User: The target is the type VI secretion system lipoprotein TssJ from an unclassified Commensalibacter.

Target sequence: MSINNRKLLGISICLLVLSGCGSSKKDVQQASVNEPEKAHHIKELYLQFNTDKNLNPDQDNQPLSVMVRIYQIKDNQAFLQTNYKDLLKEKNDVVKQNTLSRYDIILKPNEKILLHRSLEKETIYIVIVAFFRKPDLEKNNWKAIIRRDYLIKKKPRIVDVNANNLSVKPTKKELKDQKKK

Starting binder: DDEDEDDKDLLRLLAFNMRQQFGDNSEIRGVLAEAERKGLTPRAFIKRLRKAVKGNPTIFRRVSDLLELFED

This is the structural model for those sequences.
């Protein structure tokens, strides 16, 4: 059942007459008028990665490139419970079963890169994982989760990638929603 | 099947890390080239890496530290 909301729509069907006396008759098309589902789902993902010049350093503090994996998922529970080694080795069956799409990119030190991907129809979350040489396994900031409903059409989410962590700059809406807590 | 794709992904990540951190080491370059030619499993790749650098304690330790992330 659809409707568009044009009242704008101008459905003048009740002119059929059965008017009514409170009879809600507008039977022809008015028996069930549903407002169309507002599905302004953002269909494209834009991520801008800004990497530090001291990215992913080696034992001699020389910056290294880092492989970053972007997952599209419907349910984030598997990623909340997953550890770094299991993702690194691809040994987490629950993660694999819940992944709609996966994309790998290599980020170099001191660069700014725009990534553009189509979102899968069922995607609810985007997860970004950086495979740092020495991740902070207590802070778990080697991964970040982005909700699809905070994306803004054609506006990239900013992902800062530092020595051993990532952070996603929150949107104004995210900041506002956090204040209501 | 799925395990073969998992092995390919893991090997790719292993090789990426070994190449960028130890790519100047000729023994490690040799193992990397062998893995590309023959399609080694991750386990075989790790075993050959350790063997290739066993005679150099400093390199062996650095390689072992990296490989620890991929082993339990």
């Amino acid at each position: 059942m659809s409707i568009n909301n044009r009242k704008l729509l101008g459905i003048s069907i009740c002119l059929l007459v059965l008017s009514g006396c409170g009879s809600s008759k507008k039977d022809v098309q008015q028996a069930s008028v549903n407002e169309p589902e507002k599905a302004h789902h953002i269909k494209e993902l834009y991520l801008q990665f800004n990497t530090d010049k001291n990215l992913n350093p080696d034992q001699d503090n020389q910056p290294l490139s880092v492989m970053v994996r972007i997952y599209q998922i419907k349910d984030n529970q598997a990623f909340l419970q997953t550890n770094y080694k299991d993702l690194l080795k691809e040994k987490n069956d629950v993660v694999k079963q819940n992944t709609l799409s996966r994309y790998d990119i290599i980020l170099k030190p001191n660069e700014k890169i725009l990534l553009h991907r189509s979102l899968e129809k069922e995607t609810i979350y985007i997860v970004i994982v950086a495979f740092f040489r020495k991740p902070d396994l207590e802070k778990n900031n080697w991964k970040a989760i982005i909700r699809r409903d905070y994306l803004i059409k054609k506006k990239p989410r900013i992902v800062d990638v530092n020595a051993n962590n990532l952070s996603v700059k929150p949107t104004k809406k995210e900041l506002k929603d956090q204040k209501k807590k | 099947d799925d395990e073969d794709e998992d092995d390919k992904d893991l090997l790719r990540l292993l090789a990426f890390n070994m190449r960028q951190q130890f790519g100047d080491n000729s023994e490690i370059r040799g193992v990397l080239a062998e893995a590309e030619r023959k399609g080694l499993t991750p386990r075989a790749f790790i075993k050959r890496l350790r063997k290739a650098v066993k005679g150099n304690p400093t390199i062996f330790r650095r390689v072992s530290d990296l490989l620890e992330l991929f082993e339990d």

All structures and binding outcomes here are computed predictions, not measurements.

How does the binder mutation R12K fare?

Model: It ranks about level with the parent sequence and is not kept. Binder Arg12 sits near the target's similarly charged Arg102, whereas lysine packs on target Met67 and forms a salt bridge with Asp104. Binder Asp72 also pairs with target Lys91, yet these contacts bring no clear gain.

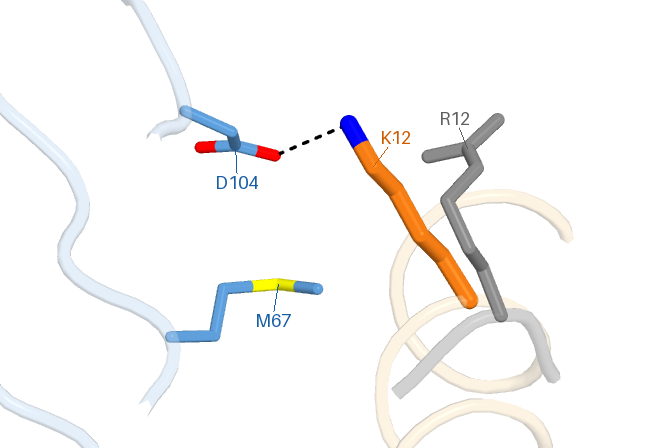
R12K beside target Met67 and Asp104, with the old side chain gray, the new one orange and target residues blue. Each close-up shows one of several predicted models, with close polar atoms joined by dashes; some don't hold up in repeat predictions, and the text doesn't count them.

User: What about L13A?

Model: This candidate ranks far lower, with no reliable pose. Leu13, in the binder's first helix, packs against target Met67, Leu88 and Phe131. Alanine is probably too short to fill that hydrophobic patch.

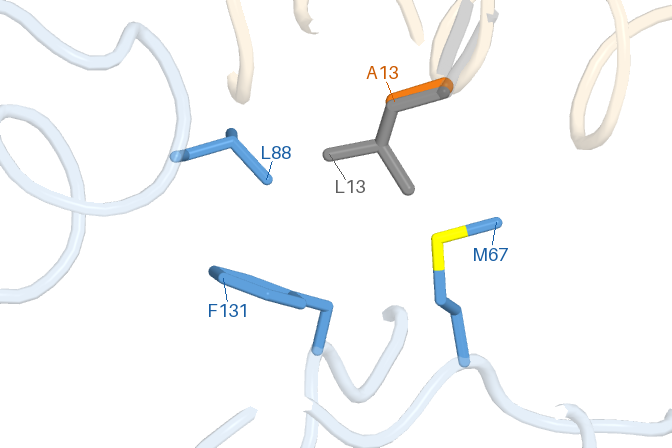
L13A overlaid on the parent's pose, with target Met67, Leu88 and Phe131.

User: And F16Y?

Model: It also ranks far lower, and the model cannot place it confidently. Binder Phe16 lies against target Ser65, Val66, Met67 and Ile106. Tyrosine adds only a hydroxyl, which may lack room or a hydrogen-bonding partner there.

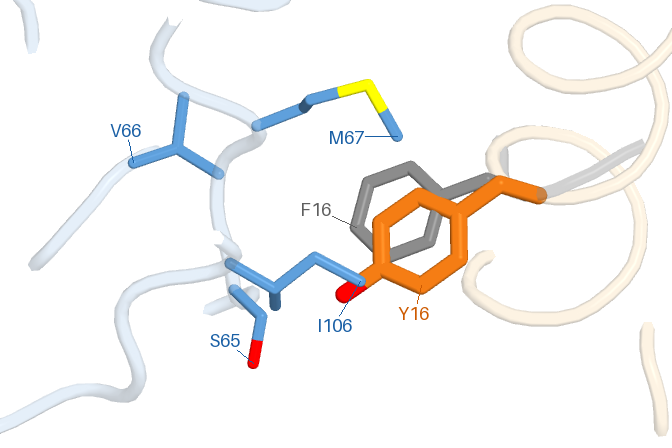
F16Y overlaid on the parent's pose, with target Ser65, Val66, Met67 and Ile106.

User: What does L10F do?

Model: The candidate ranks lower, and its pose is uncertain. Binder Leu10 rests against target Lys89, where a rigid aromatic ring may be too bulky.

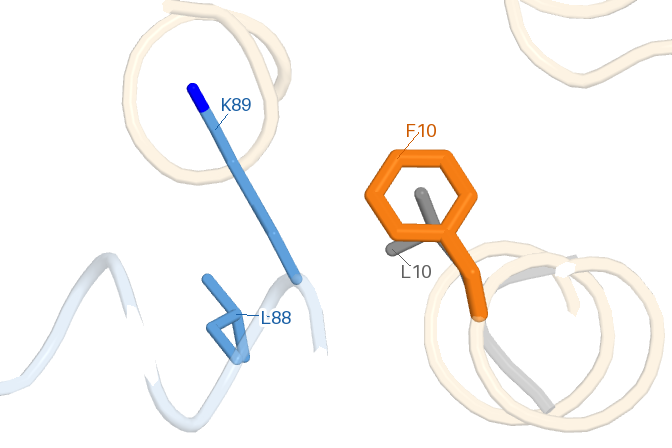
L10F with target Leu88 and Lys89.

User: How about D65H, in the binder's fourth helix?

Model: That ranks lower, without a dependable pose. Binder Asp65 only grazes target Gln59, so its contacts do not explain the drop. Losing a negative charge near the target's Arg133 and Lys134 might contribute.

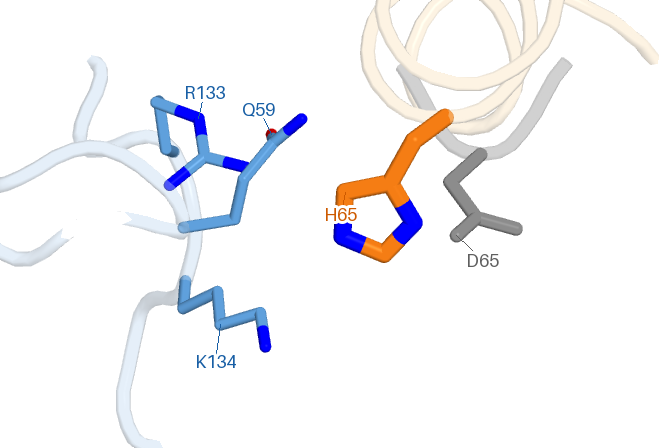
D65H with target Gln59, Arg133 and Lys134.

User: What happens with L69M?

Model: It ranks higher and becomes the parent sequence. Binder Leu69 packs on target Arg133. Methionine keeps that contact, reaches Leu88 and Phe131, and makes a backbone hydrogen bond to Lys85. Its longer, flexible chain seems to fit this hydrophobic patch more fully. Elsewhere, binder Gln20 gains a hydrogen bond to target Ser65, and binder Asp65 forms salt bridges with target Arg133 and Lys134.

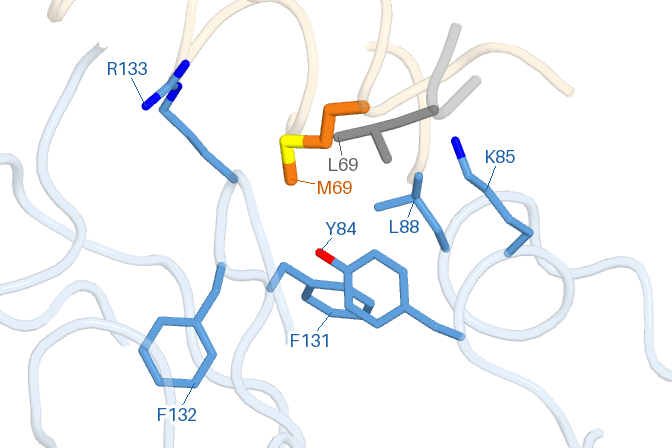
L69M with target Tyr84, Lys85, Leu88, Phe131, Phe132 and Arg133.

User: With Met69 in place, what about Q20L?

Model: The candidate ranks far lower and has no trustworthy pose. Binder Gln20 packs on target Leu64 and Ser65 and hydrogen-bonds to the serine, including its backbone. Leucine's side chain cannot make such bonds, which likely accounts for the loss.

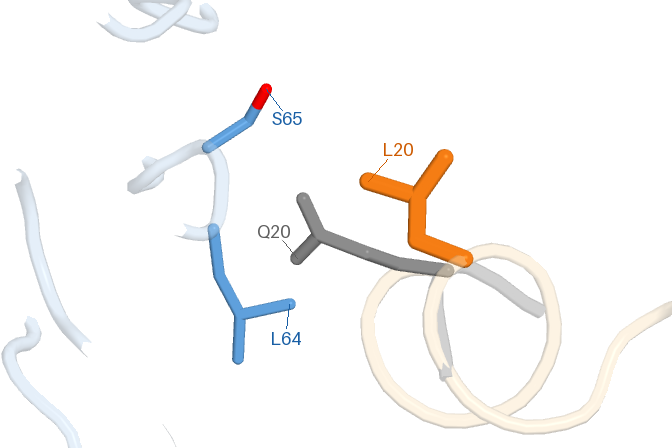
Q20L overlaid on the parent's pose, with target Leu64 and Ser65.

User: How do L10V and R62Q do together?

Model: The pair ranks higher, and both are carried forward. The smaller binder Val10 retains the contact with target Lys89 and adds Glu90. Binder Arg62 packs on target Gln59 and pairs with Asp60, while its glutamine replacement merely brushes Gln59.

Binder Asp9 now packs on target Glu90, binder Met69 meets target Tyr84, and binder Glu71 makes a backbone hydrogen bond to target Lys89. The recently gained bonds at binder Gln20 and Asp65 disappear. Neither mutation can be credited alone.

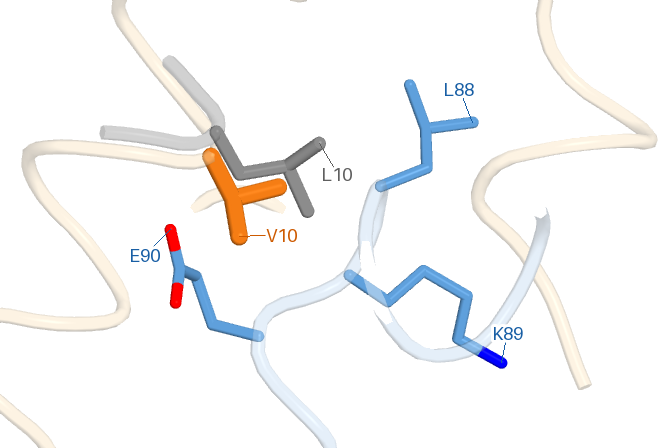
L10V with target Leu88, Lys89 and Glu90.

User: What comes of L66Q?

Model: It ranks higher, giving a new parent sequence. Leu66, in the binder's fourth helix, has no consistent target contact, while glutamine packs on target Arg133. A polar side chain plausibly suits that charged neighbor better.

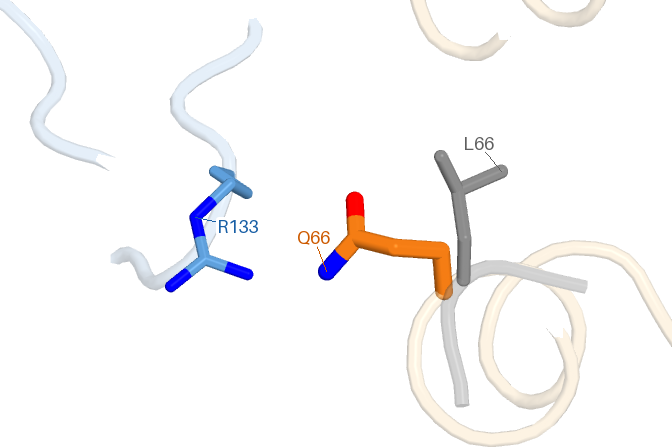
L66Q with target Arg133.

User: And Q20E with D65E?

Model: Together they rank higher, and both join the parent sequence. Like glutamine, binder Glu20 packs on target Ser65 and hydrogen-bonds to its backbone, though it loses the Leu64 contact. Binder Glu65 only skims target Gln59, as aspartate does, and binder Gln62 now packs on Gln59. These small shifts do not clearly explain the gain or show which mutation supplies it.

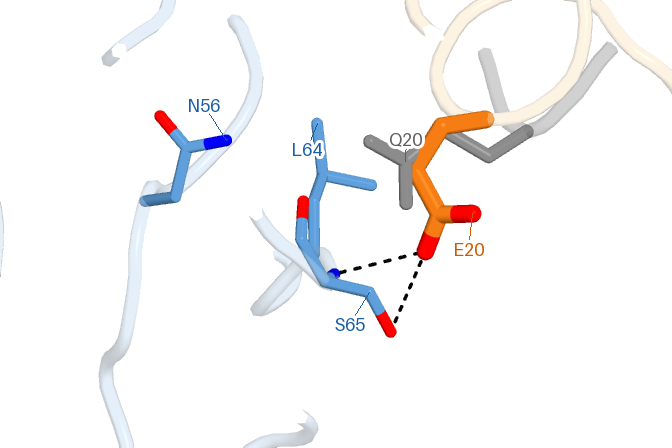
Q20E with target Asn56, Leu64 and Ser65.

User: What about R12E with F16L?

Model: This candidate ranks far lower, with no convincing pose. In the parent sequence, binder Arg12 forms a salt bridge with target Asp104, despite lying near Arg69 and Arg102. Glutamate could suit those arginines but repel Asp104. Leucine, meanwhile, removes the binder's Phe16 ring from target Met67 and its neighbors. Either mutation, or both, could be responsible.

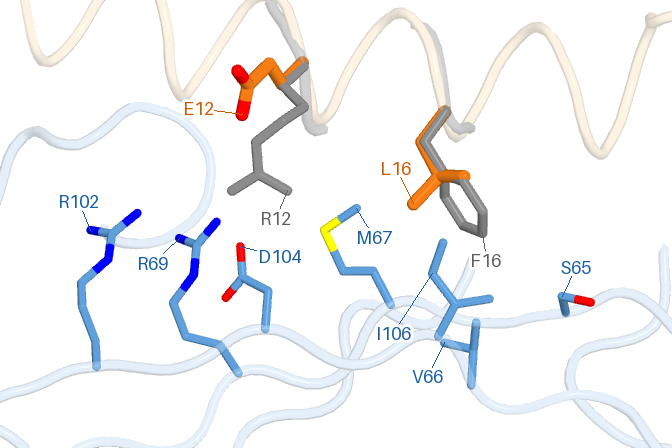
F16L and R12E overlaid on the parent's pose, with target Ser65, Val66, Met67, Arg69, Arg102, Asp104 and Ile106.

User: Does Q21A change anything?

Model: The rank is essentially unchanged, and the parent sequence keeps Gln21. This binder residue packs on target Leu64 and Arg133, which alanine hardly reaches, so those contacts appear dispensable.

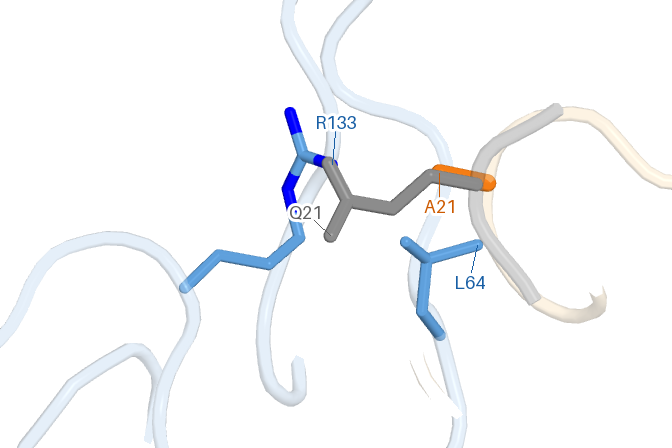
Q21A with target Leu64 and Arg133.

User: How does F16M fare?

Model: It ranks far lower, and the pose shifts. Binder Met16 touches target Asp104 and Ile106, giving up phenylalanine's contacts with Ser65, Val66 and Met67. Binder Leu13 moves from target Leu88 toward Asp104, and binder Glu20 trades its bond to the target's Ser65 backbone for contact with Ile106. A flexible chain apparently cannot seat the helix as the flat ring does.

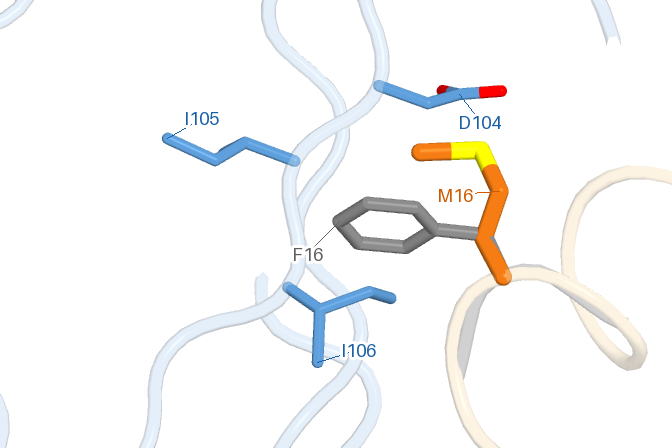
F16M with the parent overlaid on the new pose, showing target Asp104, Ile105 and Ile106.

User: What about E20R?

Model: Arginine ranks far lower, leaving the pose unresolved. Binder Glu20 probably accepts a hydrogen bond from the backbone of target Ser65, as glutamine also can. Arginine is a longer, positive donor and, like leucine, cannot fill that role.

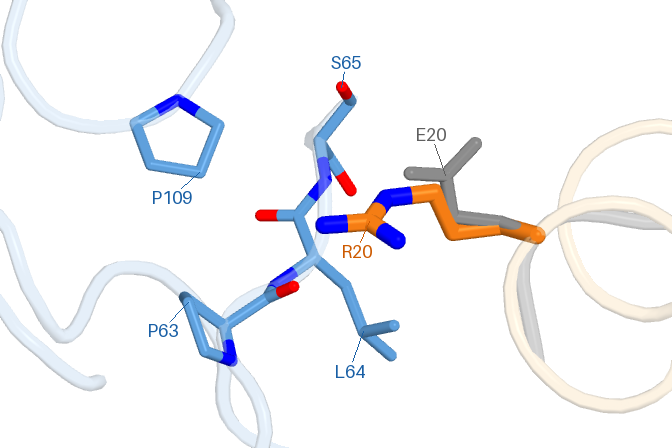
E20R overlaid on the parent's pose, with target Pro63, Leu64, Ser65 and Pro109.

User: And L13Q with E65Y?

Model: The combination ranks far lower and yields no reliable pose. Binder Gln13 would put a polar amide against target Met67, Leu88 and Phe131, while binder Tyr65 replaces an acid that scarcely touches target Gln59. Both positions fare poorly with earlier single mutations, L13A and D65H, so both may contribute.

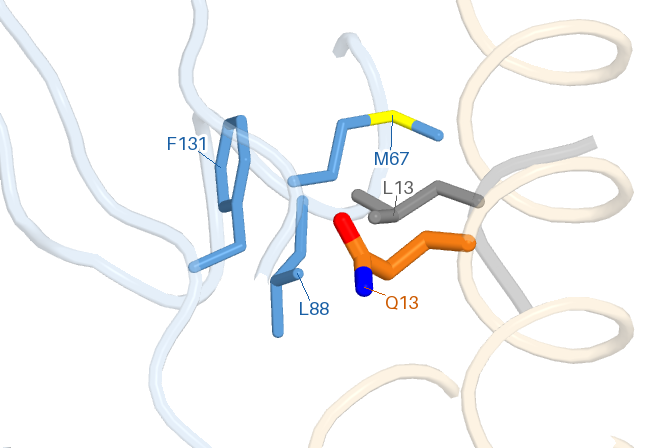
L13Q overlaid on the parent's pose, with target Met67, Leu88 and Phe131.

User: What does F16V do?

Model: It ranks far lower, with an uncertain pose. Valine is hydrophobic but probably too short to cover the target surface that binder Phe16 spans, from Ser65 to Ile106 on a neighboring strand.

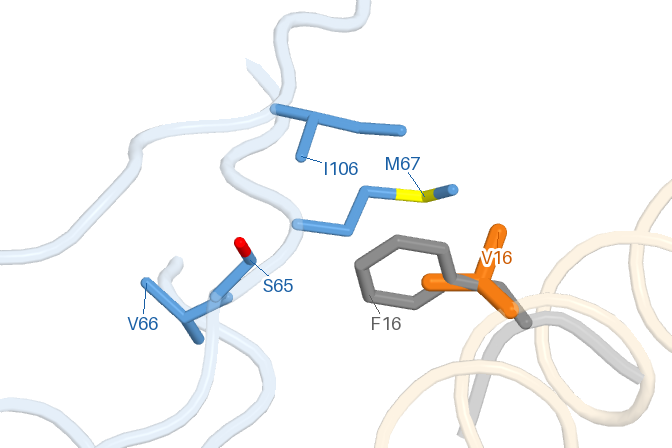
F16V with target Ser65, Val66, Met67 and Ile106.

User: And F16W?

Model: Tryptophan ranks far lower too, and cannot be placed with confidence. Its double ring may be too large for binder Phe16's site against target Ser65, Val66, Met67 and Ile106. Alongside the other replacements, this suggests that shape matters beyond hydrophobicity or aromatic character.

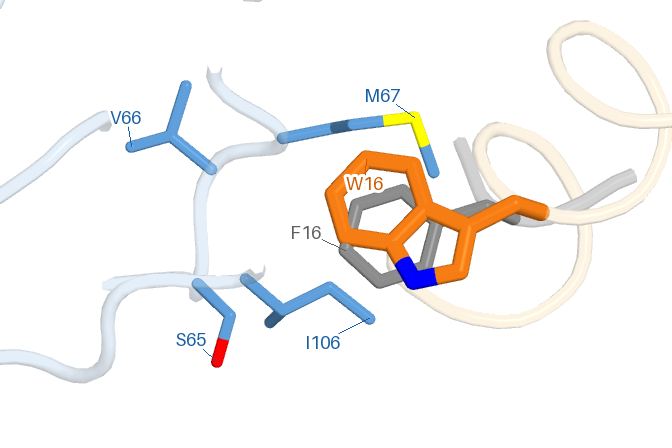
F16W with target Ser65, Val66, Met67 and Ile106.

User: Which design is best overall, and what does this target want from a binder?

Model: The best carries L10V, Q20E, R62Q, D65E, L66Q and L69M. It ranks far higher than the start, with a confidently predicted interface.

Final sequence: DDEDEDDKDVLRLLAFNMREQFGDNSEIRGVLAEAERKGLTPRAFIKRLRKAVKGNPTIFRQVSEQLEMFED

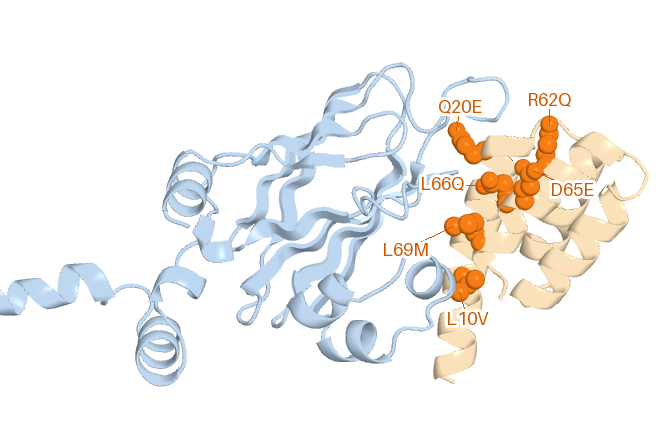
The final complex, with the target pale blue, the binder pale orange and side chains that differ from the start as orange spheres.

The predictions favor a first helix anchored by Leu13 on target Met67, Leu88 and Phe131, and by Phe16 on target Ser65, Val66, Met67 and Ile106. Binder position 20 suits a hydrogen-bond acceptor, glutamate or glutamine, facing the target's Ser65 backbone. Position 10 accommodates a modest aliphatic residue, and position 21 tolerates alanine.

In the fourth helix, they favor glutamine at 66 and methionine at 69. In the final model, binder Met69 rests on target Tyr84 and binder Phe70 on target Leu88, while the Gln66 contact is no longer evident. Binder Asp6, Asp9, Arg12 and Asp72 form salt bridges with target Lys96, Arg102, Asp104 and Lys89, respectively, though their individual value is not established.

The predictions argue against replacing binder Phe16, shrinking Leu13, placing leucine or arginine at 20, or putting phenylalanine at 10 or histidine at 65.